# Mutating a nanobody against a bacterial response regulator

The target is a bacterial response regulator: MIKRILVIDDDEAIRKVFLLALEGTSFQVDTVSSGEKGIEMVQEQSYDLIYIDLKMPGMNGVDTLKKIRKINPDIPVYIITAYYGEFADQLTKAQADGLNFELMMKPLTMDQIVCLTRGILEGSTLY

The starting nanobody, numbered sequentially along its chain: QVQLQESGGGLVQAGGSLRLSCAASGTIDKILLMGWYRQAPGKEREFVAAILDGGRTLYADSVKGRFTISRDNAKNTVYLQMNSLKPEDTAVYYCAVWVLNLRLNVAKLYWGQGTQVTVSS

Predicted complex (target, then binder):
């Protein structure tokens, strides 16, 4: 069974880092450049893990996730951000209101992406 | 695993003061934010105040000038000094703490069990 990952980030460099980091795995990785396109992908396909950048033009990552949760309430989601301080209240309030996600802080390394992704999708413990 | 221990709630007359505290313990690499939310019966949980790891503070408009948030980094403890209390401040107050795992660079939100504050007129 092939596990499917969606990466939603307007930054092409970040999308490429995810593709390169996960290239050696058996996971299928789809990337899109906007929240709106991410929602379309979730409507059309089943995903096992979603990464969403917080700060994007137009629809930000929290608003994107709210719409995704109307489609699928259970997919593990990580919101990616370098801007925790600017969005601290929004993120905390979203969790208090029951929006289910965790945070991944920039900068990202390839090892961190692989370790986190395998841990979530395979249940592996890494040393 | 992070544990939060809240204290300091109780019954107080309008105009009075209370000081809440919340101590975080367990496996803690770095705390990004410590803060307080409150929930009155029949209402949604609402933001009260937060303090970031750099010391920046945030307050809800309804408590500005009356409440002061502070932290003791050595004890991983956040405090909320609540002055000029009003019956409208009656609620369960919840500690909220964002903890960063430095190995994976992933942050997780932890909630306390809540402490009751009751302000009588």
């Amino acid at each position: 069974m092939i596990k499917r990952i969606l990466v939603i980030d307007d930054d092409e460099a970040i999308r490429k880092v995810f593709l390169l980091a996960l290239e050696g795995t058996s996971f299928q990785v789809d990337t899109v450049s906007s929240g709106e396109k991410g929602i379309e992908m979730v409507q059309e396909q089943s995903y096992d893990l979603i990464y969403i950048d917080l700060k994007m033009p137009g629809m930000n990552g929290v608003d994107t996730l709210k719409k995704i949760r109307k489609i699928n309430p259970d997919i593990p989601v990580y919101i990616i951000t370098a801007y925790y301080g600017e969005f601290a209240d929004q993120l905390t309030k979203a969790q208090a209101d029951g929006l289910n996600f965790e945070l991944m802080m920039k900068p990202l390394t390839m090892d961190q992406i692989v370790c986190l992704t395998r841990g979530i999708l395979e249940g592996s413990t890494l040393y | 695993q992070v544990q939060l221990q809240e204290s300091g709630g109780g019954l107080v007359q309008a105009g009075g003061s209370l000081r809440l505290s919340c101590a975080a313990s367990g496996t803690i690499d770095k705390i990004l934010l410590m803060g307080w939310y409150r929930q009155a019966p029949g209402k949604e949980r609402e933001f009260v105040a937060a303090i970031l790891d750099g010391g920046r503070t945030l307050y809800a408009d309804s408590v500005k000038g009356r409440f002061t948030i502070s932290r003791d980094n050595a004890k991983n403890t956040v405090y909320l000094q609540m002055n000029s209390l009003k019956p409208e401040d009656t609620a369960v107050y919840y500690c909220a703490v964002w903890v960063l795992n430095l190995r994976l660079n992933v942050a997780k939100l932890y909630w306390g069990q809540g402490t009751q504050v009751t302000v009588s007129s």

All structures and binding effects here are computational predictions, and none comes from an experimental measurement.

## L33F and A96N

Do L33F and A96N push the binder's predicted affinity up or down?

Result: Down, so the starting design remains the baseline, the best design so far. In the binder's CDR1, Phe33 keeps leucine's contact with target Tyr84 and adds target Ala88. In CDR3, Asn96 only grazes target Thr92, as alanine does. Binder Phe47 loses its contact with target Asp89, so the larger side chains may disturb the fit nearby, though neither can be blamed alone.

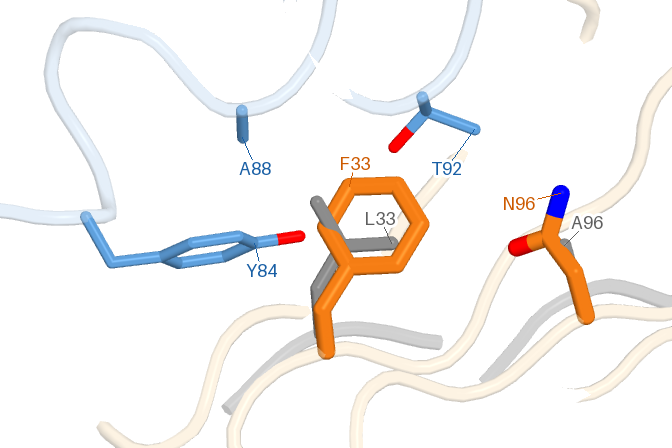
L33F and A96N near target Tyr84, Ala88 and Thr92, with old side chains gray, new ones orange and target residues blue. The close-ups each come from a single predicted structure, whose polar contacts are dashed; the discussion ignores those that don't recur across predictions.

## L33I and L52S

Is there any predicted binding penalty from L33I and L52S?

Result: Yes, a penalty, and the baseline stays. Binder residue 33 trades target Tyr84 for Ala88. In CDR2, Leu52 rests against target Gly85, whereas the small, polar serine just brushes target Tyr83. A new contact between binder Leu58 and target Asp89 apparently does not make up for the lost packing.

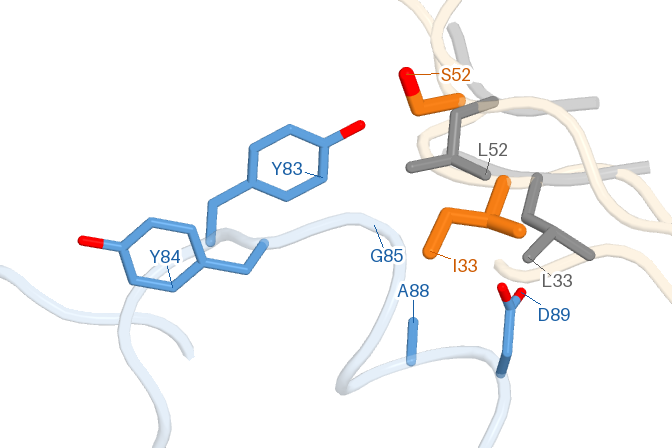
L33I and L52S with target Tyr83, Tyr84, Gly85, Ala88 and Asp89.

## W98T and N105Y

Is the pairing of W98T and N105Y neutral as far as modelled binding goes?

Result: No, it is detrimental, and neither is kept. Binder Trp98 lies against target Leu91 and Leu103 and hydrogen-bonds to Thr92, while the much smaller threonine engages target Tyr84 instead. Binder Tyr105 preserves the backbone pairing with target Met105 but loses asparagine's packing there and its hydrogen bonds to the backbone of target Met105 and Pro107. Either set of losses could explain the decline.

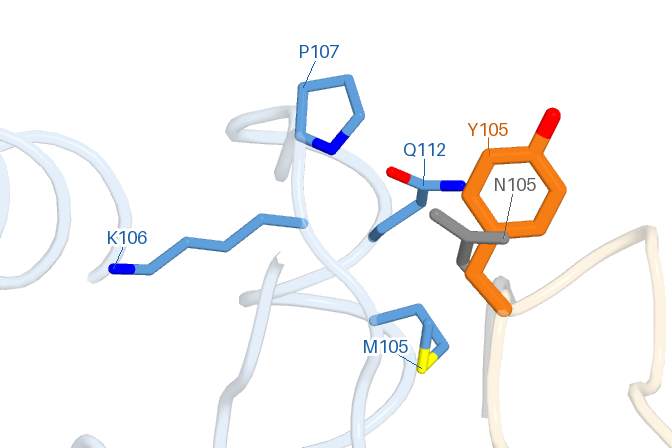
N105Y with target Met105, Lys106, Pro107 and Gln112.

## L58Y

Is the L58Y variant predicted to hold the target more tightly?

Result: Seemingly not; its grip stays similar, and the baseline is unchanged. In this pose, binder Leu58 in CDR2 has no stable contact with the target, and tyrosine only skims target Gly85. The ring and hydroxyl probably have too little within reach to matter.

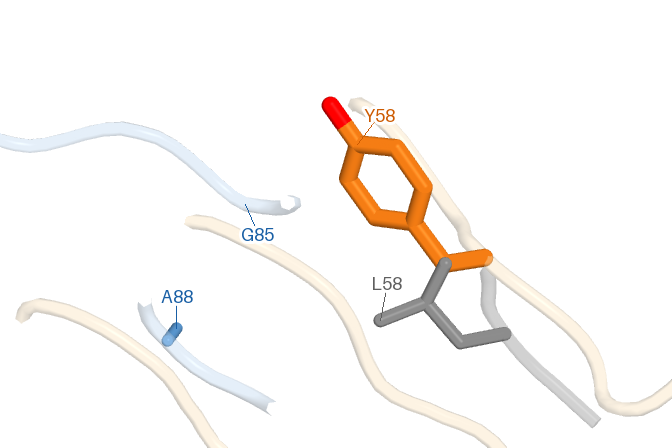
L58Y with target Gly85 and Ala88.

## W98R

How is computed binding affected by W98R?

Result: Positively, and this variant becomes the baseline. Binder Arg98 gives up tryptophan's contacts with target Leu91 and Thr92 but still lies against Leu103. It also meets target Tyr84, hydrogen-bonds to Gln95 and forms a salt bridge with Glu102. Arginine plausibly suits this mixed surface because its stem can pack while its charged tip reaches polar partners.

The whole binder also shifts. Its Leu33, Phe47 and Leu52 settle against target Thr92, Ala96 and Ala88 respectively, while some earlier framework contacts disappear.

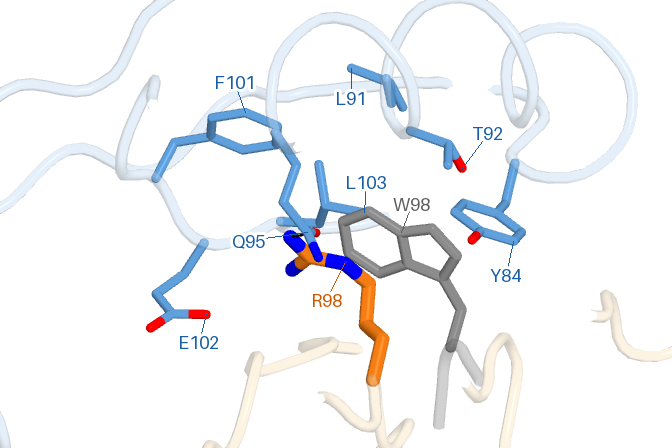
W98R with target Tyr84, Leu91, Thr92, Gln95, Glu102 and Leu103.

## R56Y and L104N

What is the expected affinity change for the variant with R56Y and L104N?

Result: A large decrease, so both are dropped. Binder Arg56 forms a salt bridge with target Asp89, whereas tyrosine finds no lasting partner. Binder Leu104 sits against target Cys115, but the polar asparagine only grazes target Met104. The salt bridge from binder Arg98 to target Glu102 also goes. Losing charge pairing and nonpolar packing together is a likely cause.

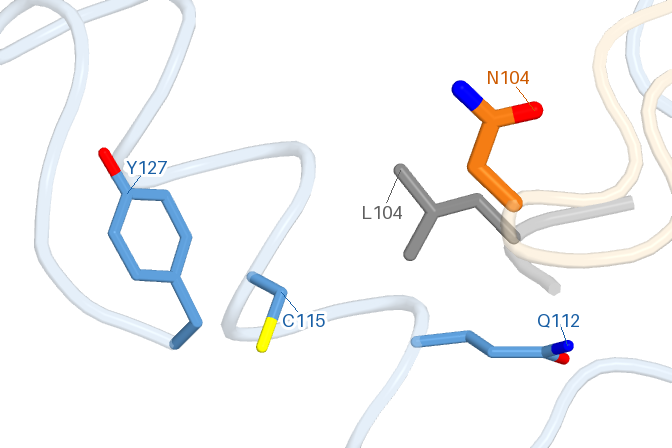
L104N with target Gln112, Cys115 and Tyr127.

## R56L and A107T

Would you expect R56L and A107T to move the computed affinity up or down?

Result: Down, and the baseline stands. Uncharged binder Leu56 cannot sustain the salt bridge to target Asp89. Binder Thr107 keeps alanine's backbone pairing and packing with target Leu103, and adds hydrogen bonds to that residue's backbone and to target Glu102. However, binder Arg98 and Lys108 lose their packing against target Leu103 and Glu102 respectively. The added hydrogen bonds seem insufficient to offset these losses.

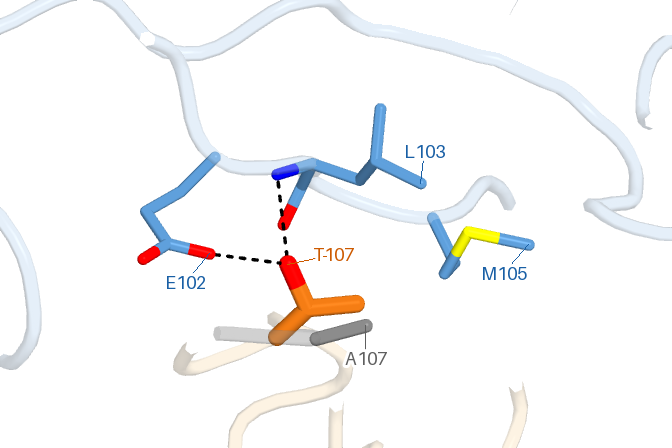
A107T with target Glu102, Leu103 and Met105.

## R56V and L109N

Do R56V and L109N carry any predicted binding penalty?

Result: Yes, a heavy one, and neither is retained. In the baseline, binder Arg56 pairs with target Asp89, while binder Leu109 leans on target Gln95 and hydrogen-bonds through its backbone to target Glu102. The variant cannot be placed reliably on the target, so its contacts are unknown. Removing both a charge and a nonpolar support may be responsible.

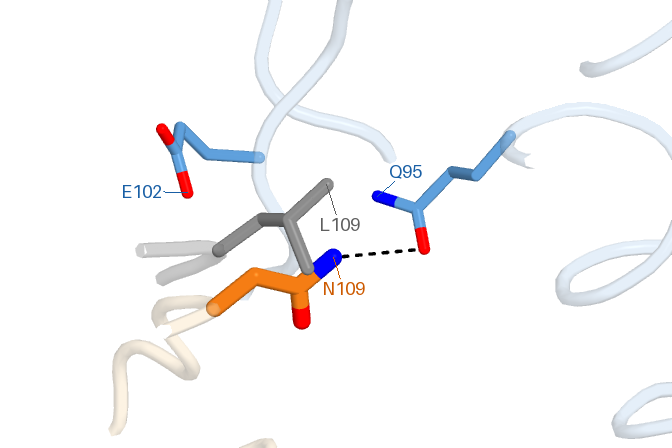
L109N with target Gln95 and Glu102.

## L104Y

Is L104Y a neutral change for predicted binding?

Result: No, it is detrimental, and the baseline keeps leucine. Binder Tyr104 retains the contact with target Cys115 and reaches target Tyr127, but binder Val106 loses its contact with target Met104. The larger ring may gain its reach at the expense of the neighboring loop's fit.

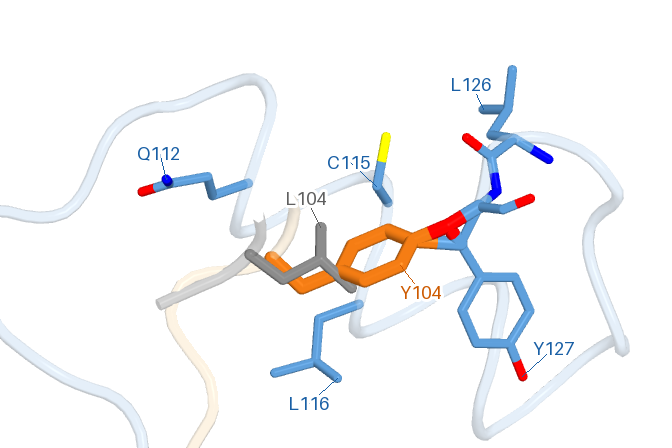
L104Y with target Cys115, Leu116, Leu126 and Tyr127.

## L58Y and L104Y

Does the variant combining L58Y and L104Y hold the target more tightly in the predictions?

Result: Seemingly yes, and both mutations enter the baseline. Since the shift that accompanies W98R, binder residue 58 lies against target Asp89 and Thr92. Tyrosine keeps that packing and adds a hydrogen bond to Asp89. Binder Tyr104 again touches target Cys115 and Tyr127. Binder Tyr37 and Arg98 gain hydrogen bonds to the target backbone at Gln95 and Phe101 respectively, while binder Leu52 loosens from target Ala88.

Because L104Y alone is unfavorable, the gain points to L58Y. A mutation that does little in the starting pose can apparently help once a partner is within reach.

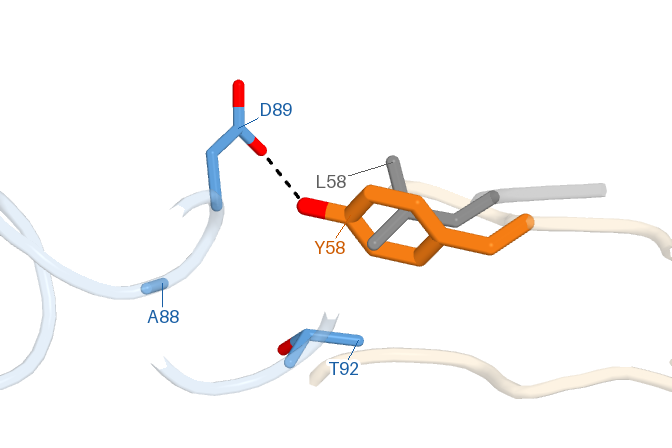
L58Y with target Ala88, Asp89 and Thr92.

## L33Q and N101F

How does modelled binding respond to L33Q and N101F?

Result: Positively, and both are carried forward. Where binder Leu33 simply rests on target Thr92, glutamine hydrogen-bonds to target Tyr84, Thr92 and Gln95, its amide seemingly well matched to these polar groups. Binder Asn101 has no consistent contact, but phenylalanine lies against target Tyr127. Binder Gln1 and Lys108 also meet that ring, and binder Tyr104 reaches target Leu126. Either mutation, or both, could supply the benefit.

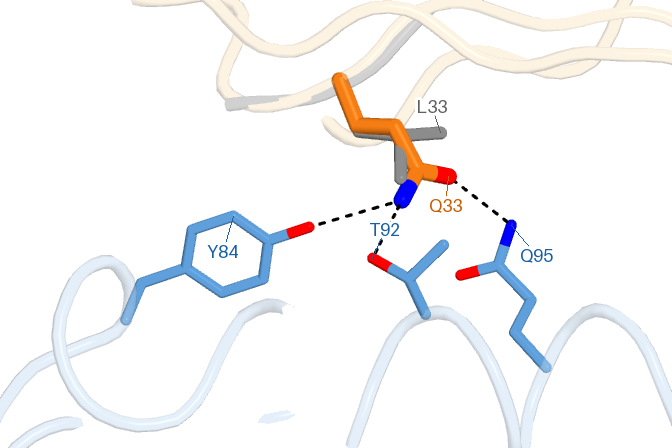
L33Q with target Tyr84, Thr92 and Gln95.

## Y58L

What affinity change is expected for the Y58L variant?

Result: A large decrease, so tyrosine stays. Binder Leu58 still touches target Asp89 but loses the hydrogen bond to it, along with the packing against target Thr92. Other contacts rearrange too: despite some gains, binder Gln33 loses its hydrogen bond to target Gln95, and binder Phe47 moves from target Ala96 to Thr92. This reversal suggests that Tyr58 helps seat the surrounding interface.

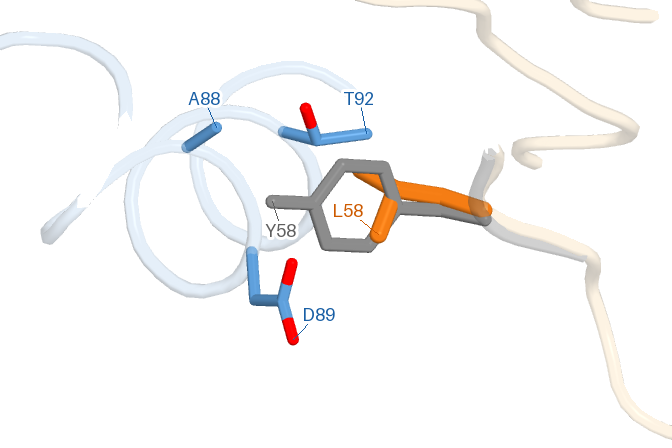
Y58L with target Ala88, Asp89 and Thr92, the old binder superimposed on the new pose.

## L52Q and F101M

In your view, do L52Q and F101M send predicted affinity up or down?

Result: Neither direction, it seems, and the baseline is retained. Binder Leu52 only skims target Tyr84, Ala88 and Thr92, and glutamine just brushes Ala88, so little appears to be at stake there. Binder Met101 lies against target Tyr127 as phenylalanine does, suggesting that a flexible nonpolar side chain can stand in for the ring.

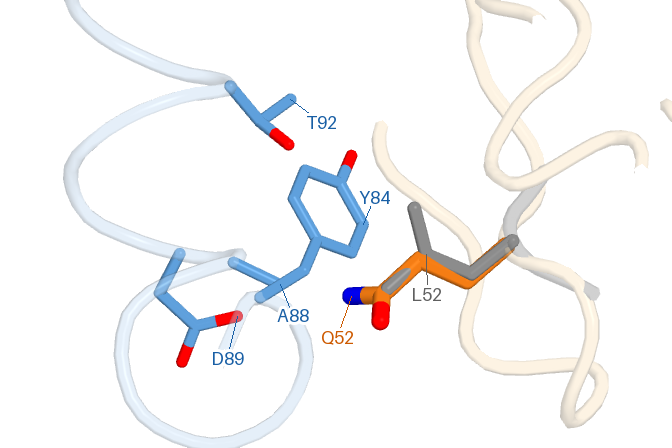
L52Q with target Tyr84, Ala88, Asp89 and Thr92.

## L32I and N105R

Is there any computed binding penalty from L32I and N105R?

Result: None to speak of, and no bonus either, so the baseline stays. Binder Ile32 touches target Tyr84 just as leucine does. Binder Arg105 keeps the backbone pairing and packing with target Met105, losing asparagine's additional hydrogen bond there but gaining contact with target Pro107. These exchanges may roughly cancel.

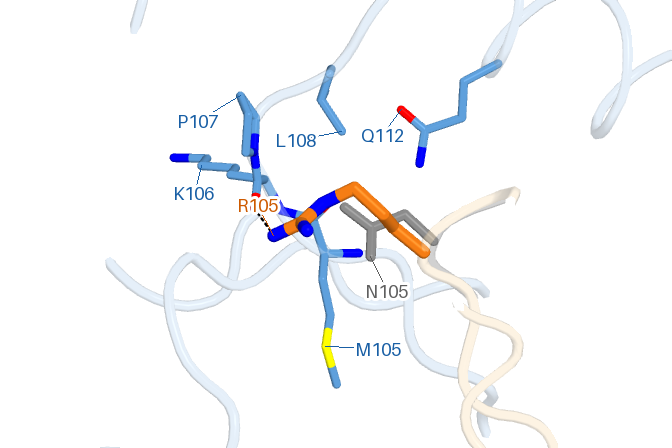
N105R with target Met105, Lys106, Pro107 and Gln112.

## L100P

How is predicted binding affected by L100P?

Result: Very negatively, and the mutation is discarded. Binder Leu100 only grazes target Met105, and proline makes no stable contact, a difference too small to explain the outcome. Proline restricts the backbone and lacks an amide hydrogen, so it may disturb the shape of CDR3.

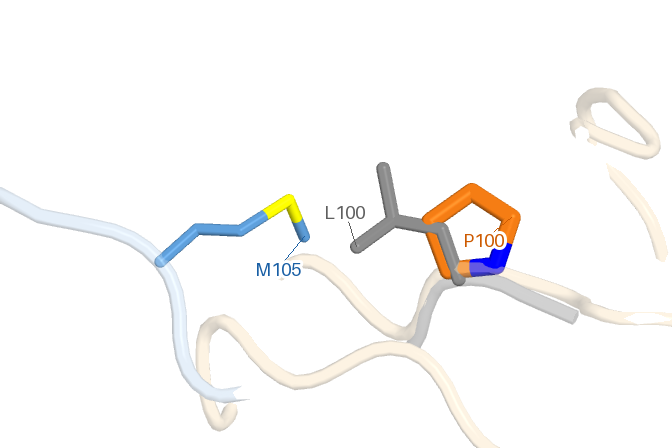
L100P with target Met105.

## V106Q and A107H

Is the variant with V106Q and A107H expected to grip the target more tightly?

Result: Seemingly not; its predicted grip loosens greatly, and the baseline holds. Binder Val106 nestles among target Tyr78, Leu116 and Tyr127, while binder Ala107 lies against target Leu103 and pairs with its backbone. The variant has no dependable pose from which to read contacts. Glutamine may be too polar for valine's site, histidine too bulky for alanine's, or both.

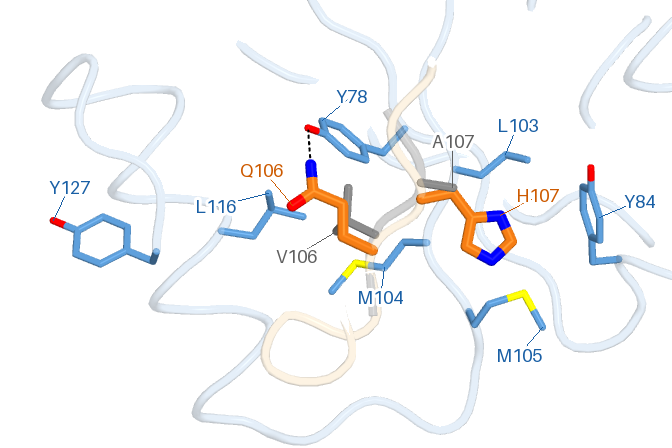
V106Q and A107H with target Tyr78, Leu103, Met104, Leu116 and Tyr127.

## A50V and R56H

What do A50V and R56H do to modelled binding?

Result: They weaken it, and neither is adopted. Binder residue 50 hardly touches target Thr92 as either alanine or valine. Binder His56, shorter than arginine and mostly uncharged at neutral pH, replaces the salt bridge to target Asp89 with a glancing contact. That loss is a plausible cause, although a cost from valine cannot be excluded.

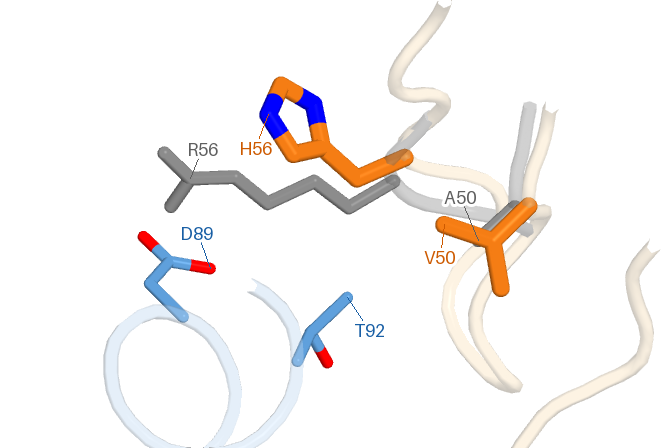
A50V and R56H with target Asp89 and Thr92.

## What this target wants from a binder

The best design overall carries L33Q, L58Y, W98R, N101F and L104Y: QVQLQESGGGLVQAGGSLRLSCAASGTIDKILQMGWYRQAPGKEREFVAAILDGGRTYYADSVKGRFTISRDNAKNTVYLQMNSLKPEDTAVYYCAVRVLFLRYNVAKLYWGQGTQVTVSS

It is predicted to bind far better than the starting nanobody, and its interface is modelled with confidence.

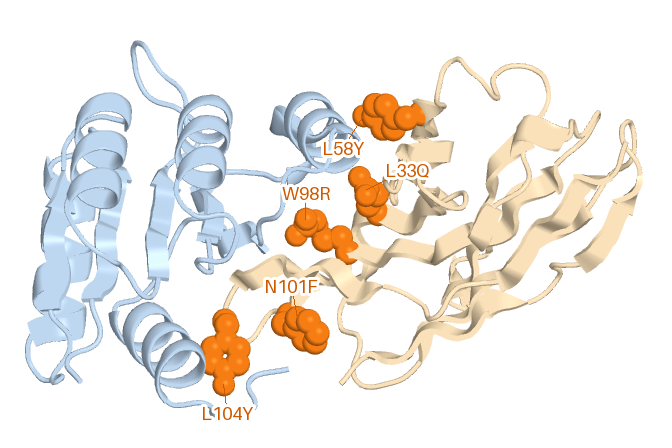
The final complex, with the target pale blue, the binder pale orange and side chains that differ from the start as orange spheres.

The predictions favor long, charged or hydrogen-bonding side chains opposite the target's polar surface. The clearest cases are binder Arg98, paired with target Glu102, and binder Tyr58, against target Asp89 and Thr92. Binder Gln33, bonded to target Tyr84, Thr92 and Gln95, fits this pattern, as does binder Arg56, paired with target Asp89. Every variant replacing Arg56 fares worse, though each also carries a second mutation.

Along CDR3, the predictions favor preserving the backbone pairing of binder residues 105 and 107 with target strand residues Met105 and Leu103. Compact, nonpolar Val106 and Ala107 appear to suit this stretch, supported by binder Leu109 against target Gln95 and by phenylalanine or methionine at binder position 101 against target Tyr127. Binder position 104 seems to need a side chain that packs against target Cys115, with no evidence that tyrosine beats leucine.

The predictions argue against proline at binder position 100 and a return to leucine at 58. Less directly, since the evidence comes from paired mutations, they also discourage removing the charge at 56, placing polar amides at 104, 106 or 109, and adding bulk at 107.